Designing a nanobody against methylmalonyl-CoA epimerase

The nanobody covers a patch of bacterial methylmalonyl-CoA epimerase where helices, strands and loops bring nonpolar and charged side chains together. All structures and outcomes here are computed rather than measured, so experiments might tell a different story.

Target sequence: MVKKVDHIAIAVKDIEQATTFYKQLGLDVSAVEEVPDQKVRVAFIPIGETHIELVEPMSKDSPISAFLEKRGEGLHHICLETDQIDHTVEHLQEQGVRMIDKSPRTGSRQTRIAFVHPKANAGVLTELVEHPDDKQSH

Starting nanobody: DVQLVESGGGLVQPGGSLRLSCAASESIEDAFYMAWYRQGPGEQRELVAVIFQFLADRYADSVKGRFTISRDNAKNMVYLLMSNLRPEDTAVYYCNRDGDEPWGQGTQVTVSS

A model of the two together, with the target as the first chain:
């Protein structure tokens, strides 16, 4: 079952510039991490049990560059945490929900993920995530 | 409804190459994704490759490193470059927009010595 909003991803032109607002709110911003497989740089802003994820393109051929060109800076996707991603994905498909991923795939930091097509959620790209058990992550 | 017409299939020897084309009747620029699927005899249709508007391209594990999906928005065309073909790649190949119906008739690829 879905437990919480895991994160909200925002496409930005420049992470350092975009963090200014969050620092003015008194929030901590992580170091910038590179994700070469996705051709992006990311920074995380923890807020309670969720976080904001700022996503900057690494190169002109990044999908984030395409997003910025077409839509400008803004909301890229939301991510919802489930403790049983296989069952959640199967259930959504049985209900006729348009899925991008019909079965979970490996995400960053040993997560399992699946994307829901934006037409299923009012034009919002929605990610589902299951985090690994703490005792297994070593 | 968007009409999709696949072409470029044929008979090829193992190790060979083919380039499939998909002509769309409407603009593909705003499609969230375009994809290639394939269906072998007596099999279910399976995903081969996806090109997204705002996510990184994806490939089935069985074709990674051998197939490349691409698109030309100006011509409303999607392509699948297939190299190092194997007999198990034999199938009817279909392109698709956003998971929507209808499906086209597809293009047959046969890999046989």
């Amino acid at each position: 079952m879905v437990k919480k909003v895991d994160h909200i991803a925002i496409a930005v032109k420049d992470i350092e510039q975009a963090t200014t607002f969050y620092k003015q709110l008194g929030l901590d911003v992580s170091a910038v991490e590179e994700v070469p497989d996705q051709k992006v740089r990311v920074a995380f802003i923890p807020i309670g049990e969720t976080h904001i994820e700022l996503v900057e393109p690494m190169s002109k051929d990044s999908p984030i560059s395409a997003f910025l060109e077409k839509r400008g800076e803004g909301l890229h996707h939301i991510c919802l945490e489930t403790d049983q991603i296989d069952h959640t994905v199967e259930h959504l498909q049985e209900q006729g929900v348009r899925m991008i991923d019909k079965s979970p795939r490996t995400g960053s930091r040993q997560t399992r993920i699946a994307f829901v097509h934006p037409k299923a959620n009012a034009g919002v790209l929605t990610e589902l995530v299951e985090h690994p058990d703490d005792k297994q992550s070593h | 409804d968007v009409q999709l017409v696949e072409s470029g299939g044929g008979l090829v020897q193992p190790g060979g190459s083919l380039r499939l084309s998909c002509a769309a009747s409407e603009s593909i620029e705003d499609a969230f994704y375009m994809a290639w699927y394939r269906q072998g005899p007596g099999e279910q249709r399976e995903l081969v490759a996806v090109i997204f508007q705002f996510l990184a391209d994806r490939y089935a594990d069985s074709v990674k490193g051998r197939f490349t999906i691409s698109r030309d928005n100006a011509k409303n065309m999607v392509y699948l470059l297939m190299s190092n073909l194997r007999p198990e790649d034999t199938a009817v190949y279909y392109c698709n927009r956003d998971g929507d119906e209808p499906w086209g008739q597809g293009t047959q690829v046969t890999v046989s010595s």

Numbering runs sequentially along each chain, not by an antibody scheme. Each round mutates the incumbent, the best nanobody so far.

1. Q: Is predicted binding preserved, improved, or reduced following F32G, A56V and D100T? A: Greatly reduced. In the incumbent, CDR1's F32 rests against target I100, H117, P118 and L125, CDR3's D100 forms a salt bridge with target R98, and CDR2's A56 only grazes the surface. The variant cannot be placed reliably. Losing the ring and the charge may both matter, and the starting design stays.

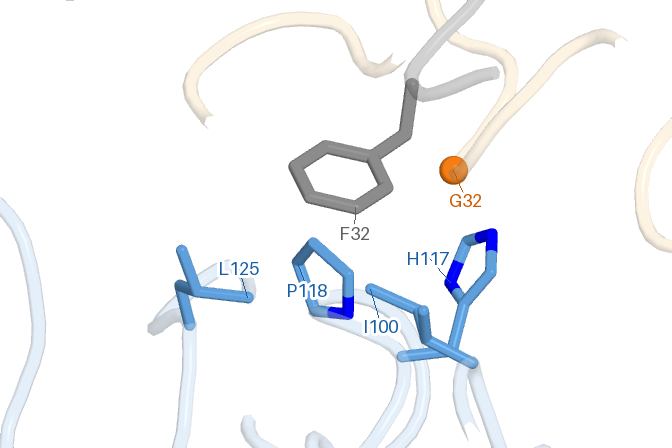
F32G beside target I100, H117, P118 and L125, with the old side chain gray, the new one orange and target residues blue. Throughout, dashed lines are the polar contacts of just the one model drawn; the text goes by what most predictions agree on, which may be fewer bonds.

2. Q: What happens to modelled binding if we go with E29Q, F32Y and R58D? A: It gets weaker. In CDR1, Q29 loses the salt bridge to target K70, while Y32 keeps target H117 and P118 but leaves I100 and L125. In CDR2, R58D trades a salt bridge with target D101 for one with R105. New contacts elsewhere with target I100 and H76 apparently fail to compensate, and the mutations are dropped.

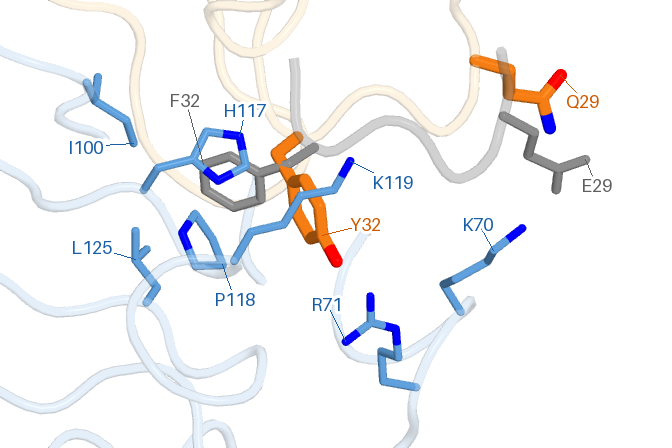
F32Y and E29Q, with target residues including K70, I100, H117 and P118.

3. Q: Are Y33L, Q53L and G99N together enhancing, neutral, or detrimental for predicted affinity? A: Enhancing. CDR2's L53 packs against target K70, which the glutamine only brushed. CDR3's N99 adds a hydrogen bond to the target's M99 backbone, and neighbouring D100 gains packing against target R98. CDR1's position 33 shifts its faint contact from target H117 to I100. The credit cannot be divided, and all three mutations carry forward.

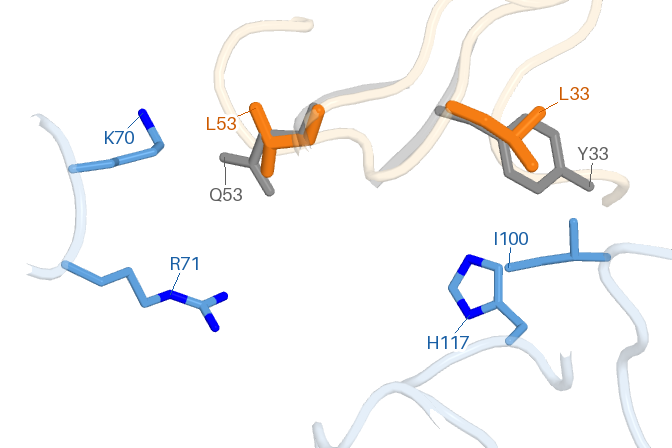
Q53L and Y33L near target K70, R71, I100 and H117.

4. Q: Is computed binding preserved, improved, or reduced following F54S, R58M and D100I? A: Sharply reduced. CDR2's F54 lies against the target's helical A66, F67, K70 and R71, while binder R58 and D100 pair with target D101 and R98. With that ring and both charges gone, no dependable binding arrangement emerges. The incumbent stays.

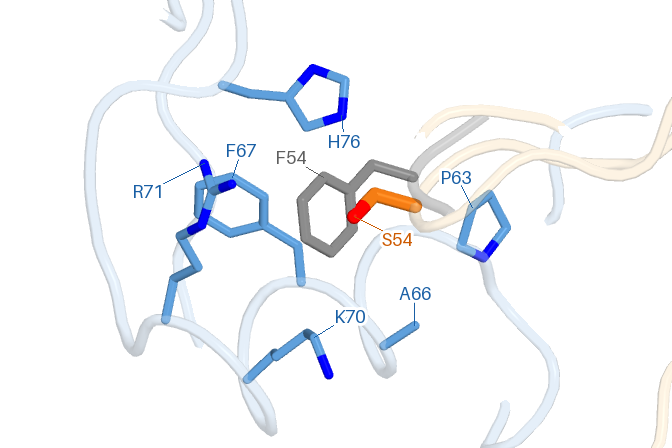
F54S, overlaid on the earlier design's pose, with target A66, F67, K70 and R71.

5. Q: What happens to predicted binding with L33N, L53T and R58L? A: It weakens. Binder N33 gains a hydrogen bond to target H117, but T53 only skims target K70, and L58 gives up the salt bridge to target D101. Packing shifts elsewhere, and binder E29 and D30 both lose their bridges to K70. These losses plausibly outweigh the gains, and nothing is kept.

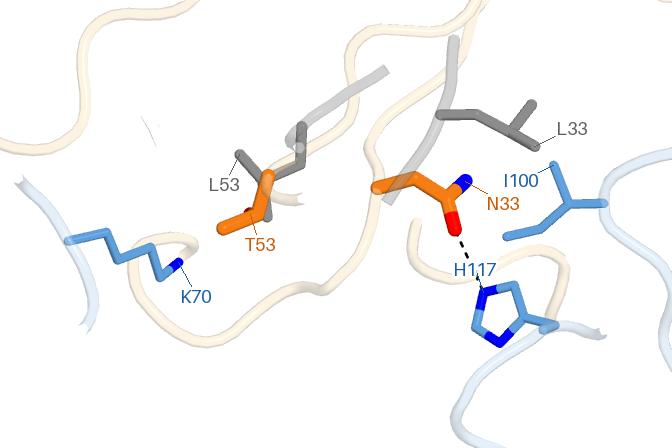
L53T and L33N with target K70, I100 and H117.

6. Q: Is F54S alone enhancing, neutral, or detrimental for modelled affinity? A: Strongly detrimental. Serine keeps the backbone hydrogen bond to target H76 and still meets F67, but loses the ring's packing against A66, K70 and R71. This suggests that broad coverage of the target helix is what makes binder F54 valuable. The phenylalanine stays.

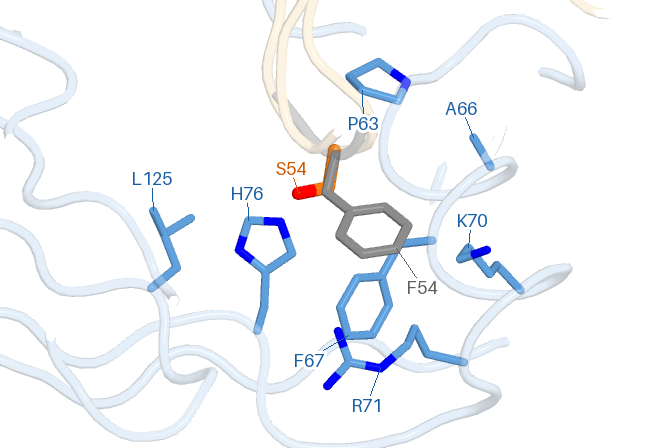
F54S among target residues including A66, F67, K70, R71 and H76.

7. Q: Is predicted binding preserved, improved, or reduced following F52N? A: Greatly improved. CDR2's F52 presses on target I100, whereas asparagine hardly reaches it. Binder L33 and L55 now pack against I100, and binder N99 hydrogen-bonds to its backbone, although binder F32 loses target I100 and L125. The bulky ring may have kept its neighbours from settling around this loop. F52N joins the incumbent.

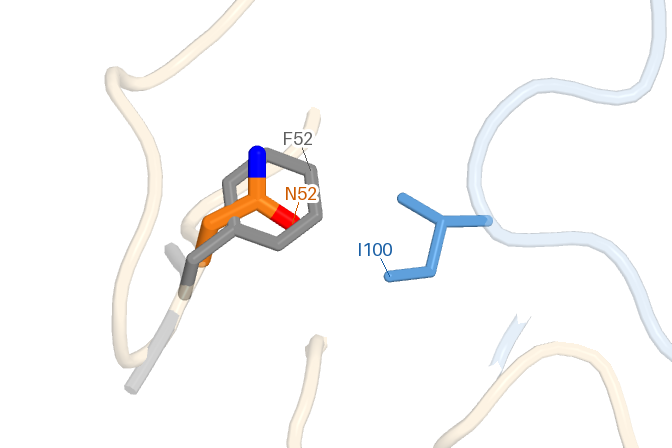
F52N next to target I100.

8. Q: What happens to computed binding if we go with F32Y, L55M and D98Q? A: It gets much weaker. In the incumbent, F32 meets target H117 and P118, CDR2's L55 sits against nonpolar target I100, F115 and L125, and CDR3's D98 hydrogen-bonds to target H117. The variant's placement is too uncertain to show which contact suffers, and it is discarded.

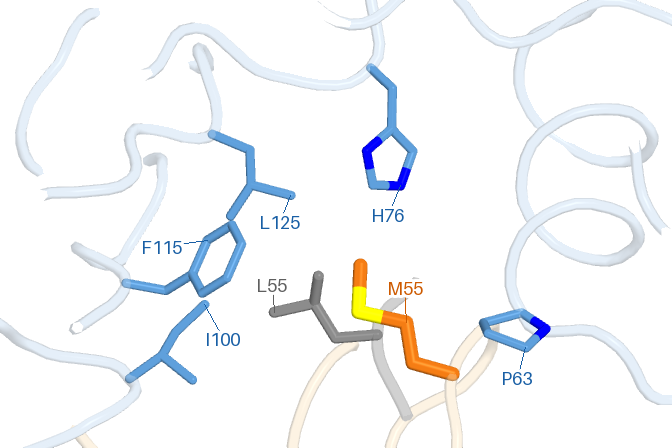
L55M, overlaid on the earlier design's pose, with target I100, F115 and L125.

9. Q: Is D100G enhancing, neutral, or detrimental for predicted affinity? A: Roughly neutral. Glycine gives up both the salt bridge and the packing with target R98, leaving only a glancing contact. That ion pair therefore seems dispensable here, perhaps because water competes for both charges. With no clear gain, the incumbent keeps D100.

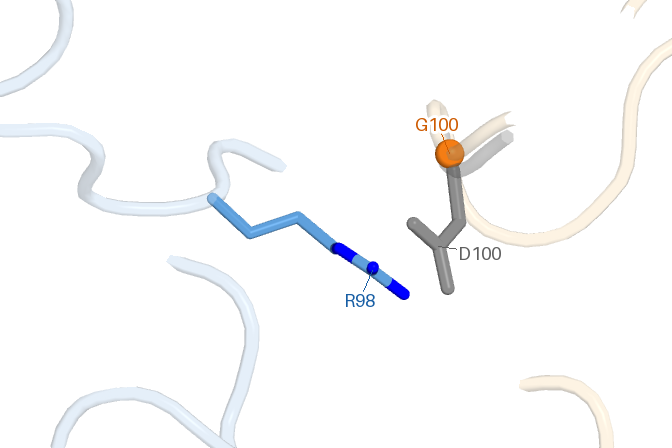
D100G beside target R98.

10. Q: Is modelled binding preserved, improved, or reduced following L33Y, N99G and D100E? A: Greatly reduced. Binder Y33 still packs against target I100 and adds a hydrogen bond to the M99 backbone, while binder E100 retains the contacts with target R98. G99, however, loses the asparagine's hydrogen bonds to the target's M99 and I100 backbone and its packing against K102. That loss is the likeliest cause, though it is not isolated. The incumbent stands.

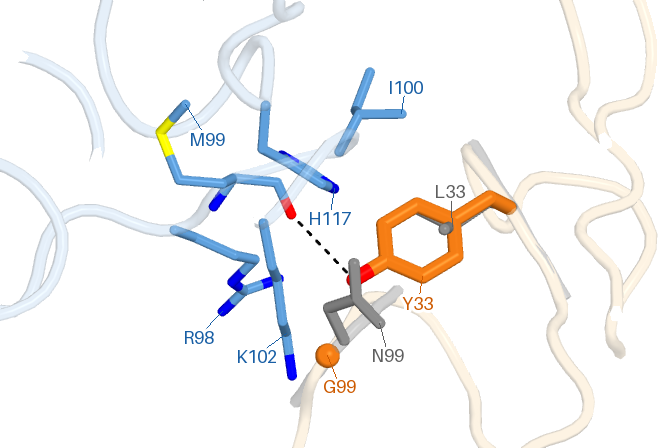
L33Y and N99G with target R98, M99, I100, K102 and H117.

11. Q: What happens to predicted binding with L53K, D98A and D100G? A: It becomes far weaker. The variant has no trustworthy placement. L53K puts a positive charge where leucine lay against target K70, and D98A removes the group that hydrogen-bonds to target H117. Since D100G alone changes little, suspicion falls on these two. None carries forward.

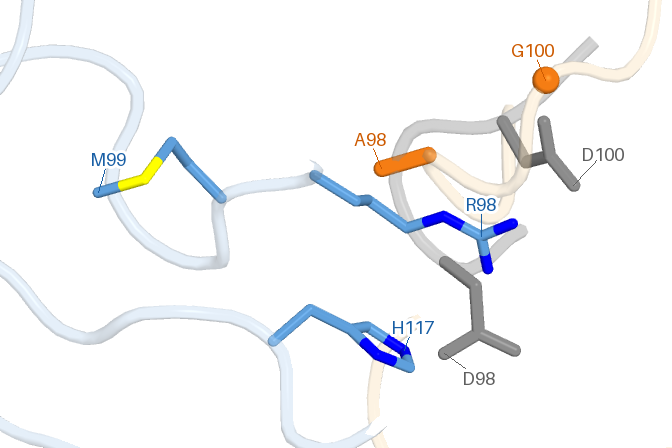
D98A and D100G, overlaid on the earlier design's pose, with target R98, M99 and H117.

12. Q: Is D98F enhancing, neutral, or detrimental for computed affinity? A: Severely detrimental. The binder's aspartate both touches and hydrogen-bonds to target H117, and with phenylalanine no convincing complex emerges. The ring cannot make that bond and may also be too large for the space. Binder D98 stays.

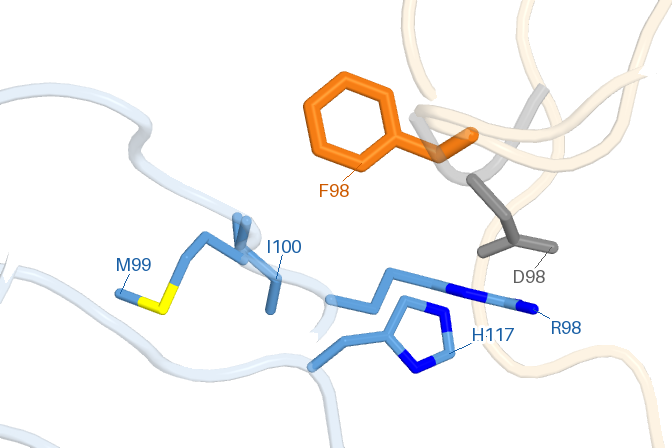
D98F near target R98, M99, I100 and H117.

13. Q: Is predicted binding preserved, improved, or reduced following F54H, L55M and R58L? A: Much reduced. CDR2 gets a more polar ring where it met the target helix and a more flexible chain where it met target I100, F115 and L125. It also loses the charge that paired with target D101. The new contacts cannot be read with confidence, so any of these could be responsible. The incumbent remains.

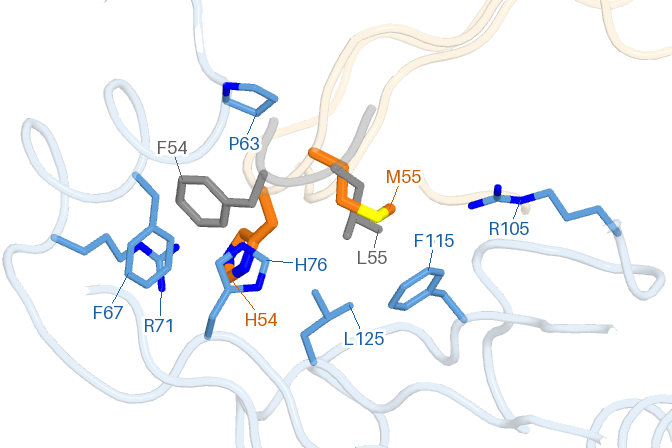
F54H and L55M with target residues including F67, R71, F115 and L125.

14. Q: What happens to modelled binding if we go with E29K? A: Nothing really; it's roughly unchanged. The salt bridge to target K70 gives way to a backbone hydrogen bond with the same residue. Tolerance of a charge reversal suggests that this bridge adds little, though the incumbent keeps E29.

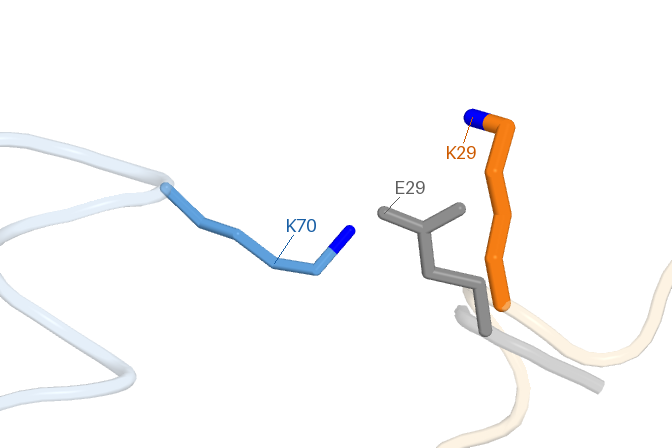
E29K beside target K70.

15. Q: Are E29Y, L53W and L55M together enhancing, neutral, or detrimental for predicted affinity? A: Strongly detrimental. Binder Y29 and W53 both pack against target K70, and binder F32 and L33 gain contacts. However, binder F54 loses target A66 and K70, M55 misses target I100, and N99 loses its bond to that residue's backbone. The new rings may displace more useful contacts, although L55M could also contribute. The variant is dropped.

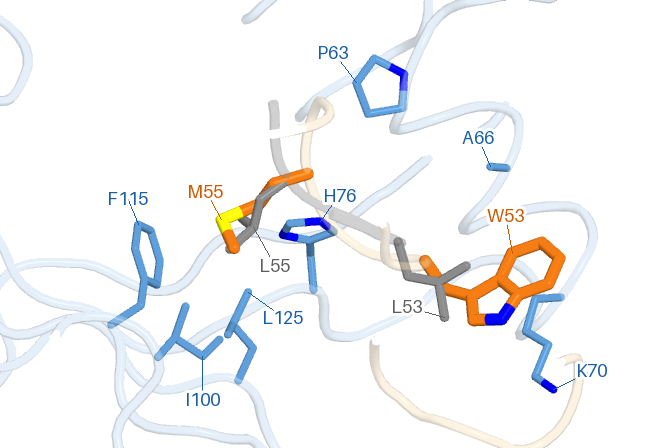
L55M and L53W with target residues including A66, K70, I100, F115 and L125.

The best design overall comes from round 7 and carries Y33L, F52N, Q53L and G99N. It is predicted to bind far better than the start, with a confidently modelled interface.

Final nanobody: DVQLVESGGGLVQPGGSLRLSCAASESIEDAFLMAWYRQGPGEQRELVAVINLFLADRYADSVKGRFTISRDNAKNMVYLLMSNLRPEDTAVYYCNRDNDEPWGQGTQVTVSS

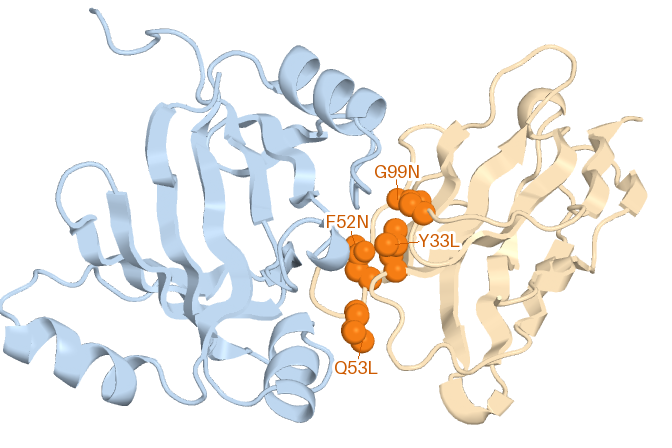
The final complex, with the target pale blue, the binder pale orange and side chains that differ from the start as orange spheres.

Against this target, the predictions favor a phenylalanine at binder position 54 to cover the helix around target F67, and a small polar asparagine over phenylalanine at binder position 52. They also favor binder D98 as a hydrogen-bond partner for target H117. Grouped mutations lend more tentative support to binder L33 and L55 around target I100, L53 against target K70, N99 along the target's loop backbone, F32 against target H117 and P118, and R58 opposite target D101.

The binder's salt bridges from E29 and D100 each appear individually expendable. The changes to avoid are shrinking F54 to serine, placing a bulky ring at 52 or 98 and, probably, adding contacts at the expense of those on the target helix and the I100 loop.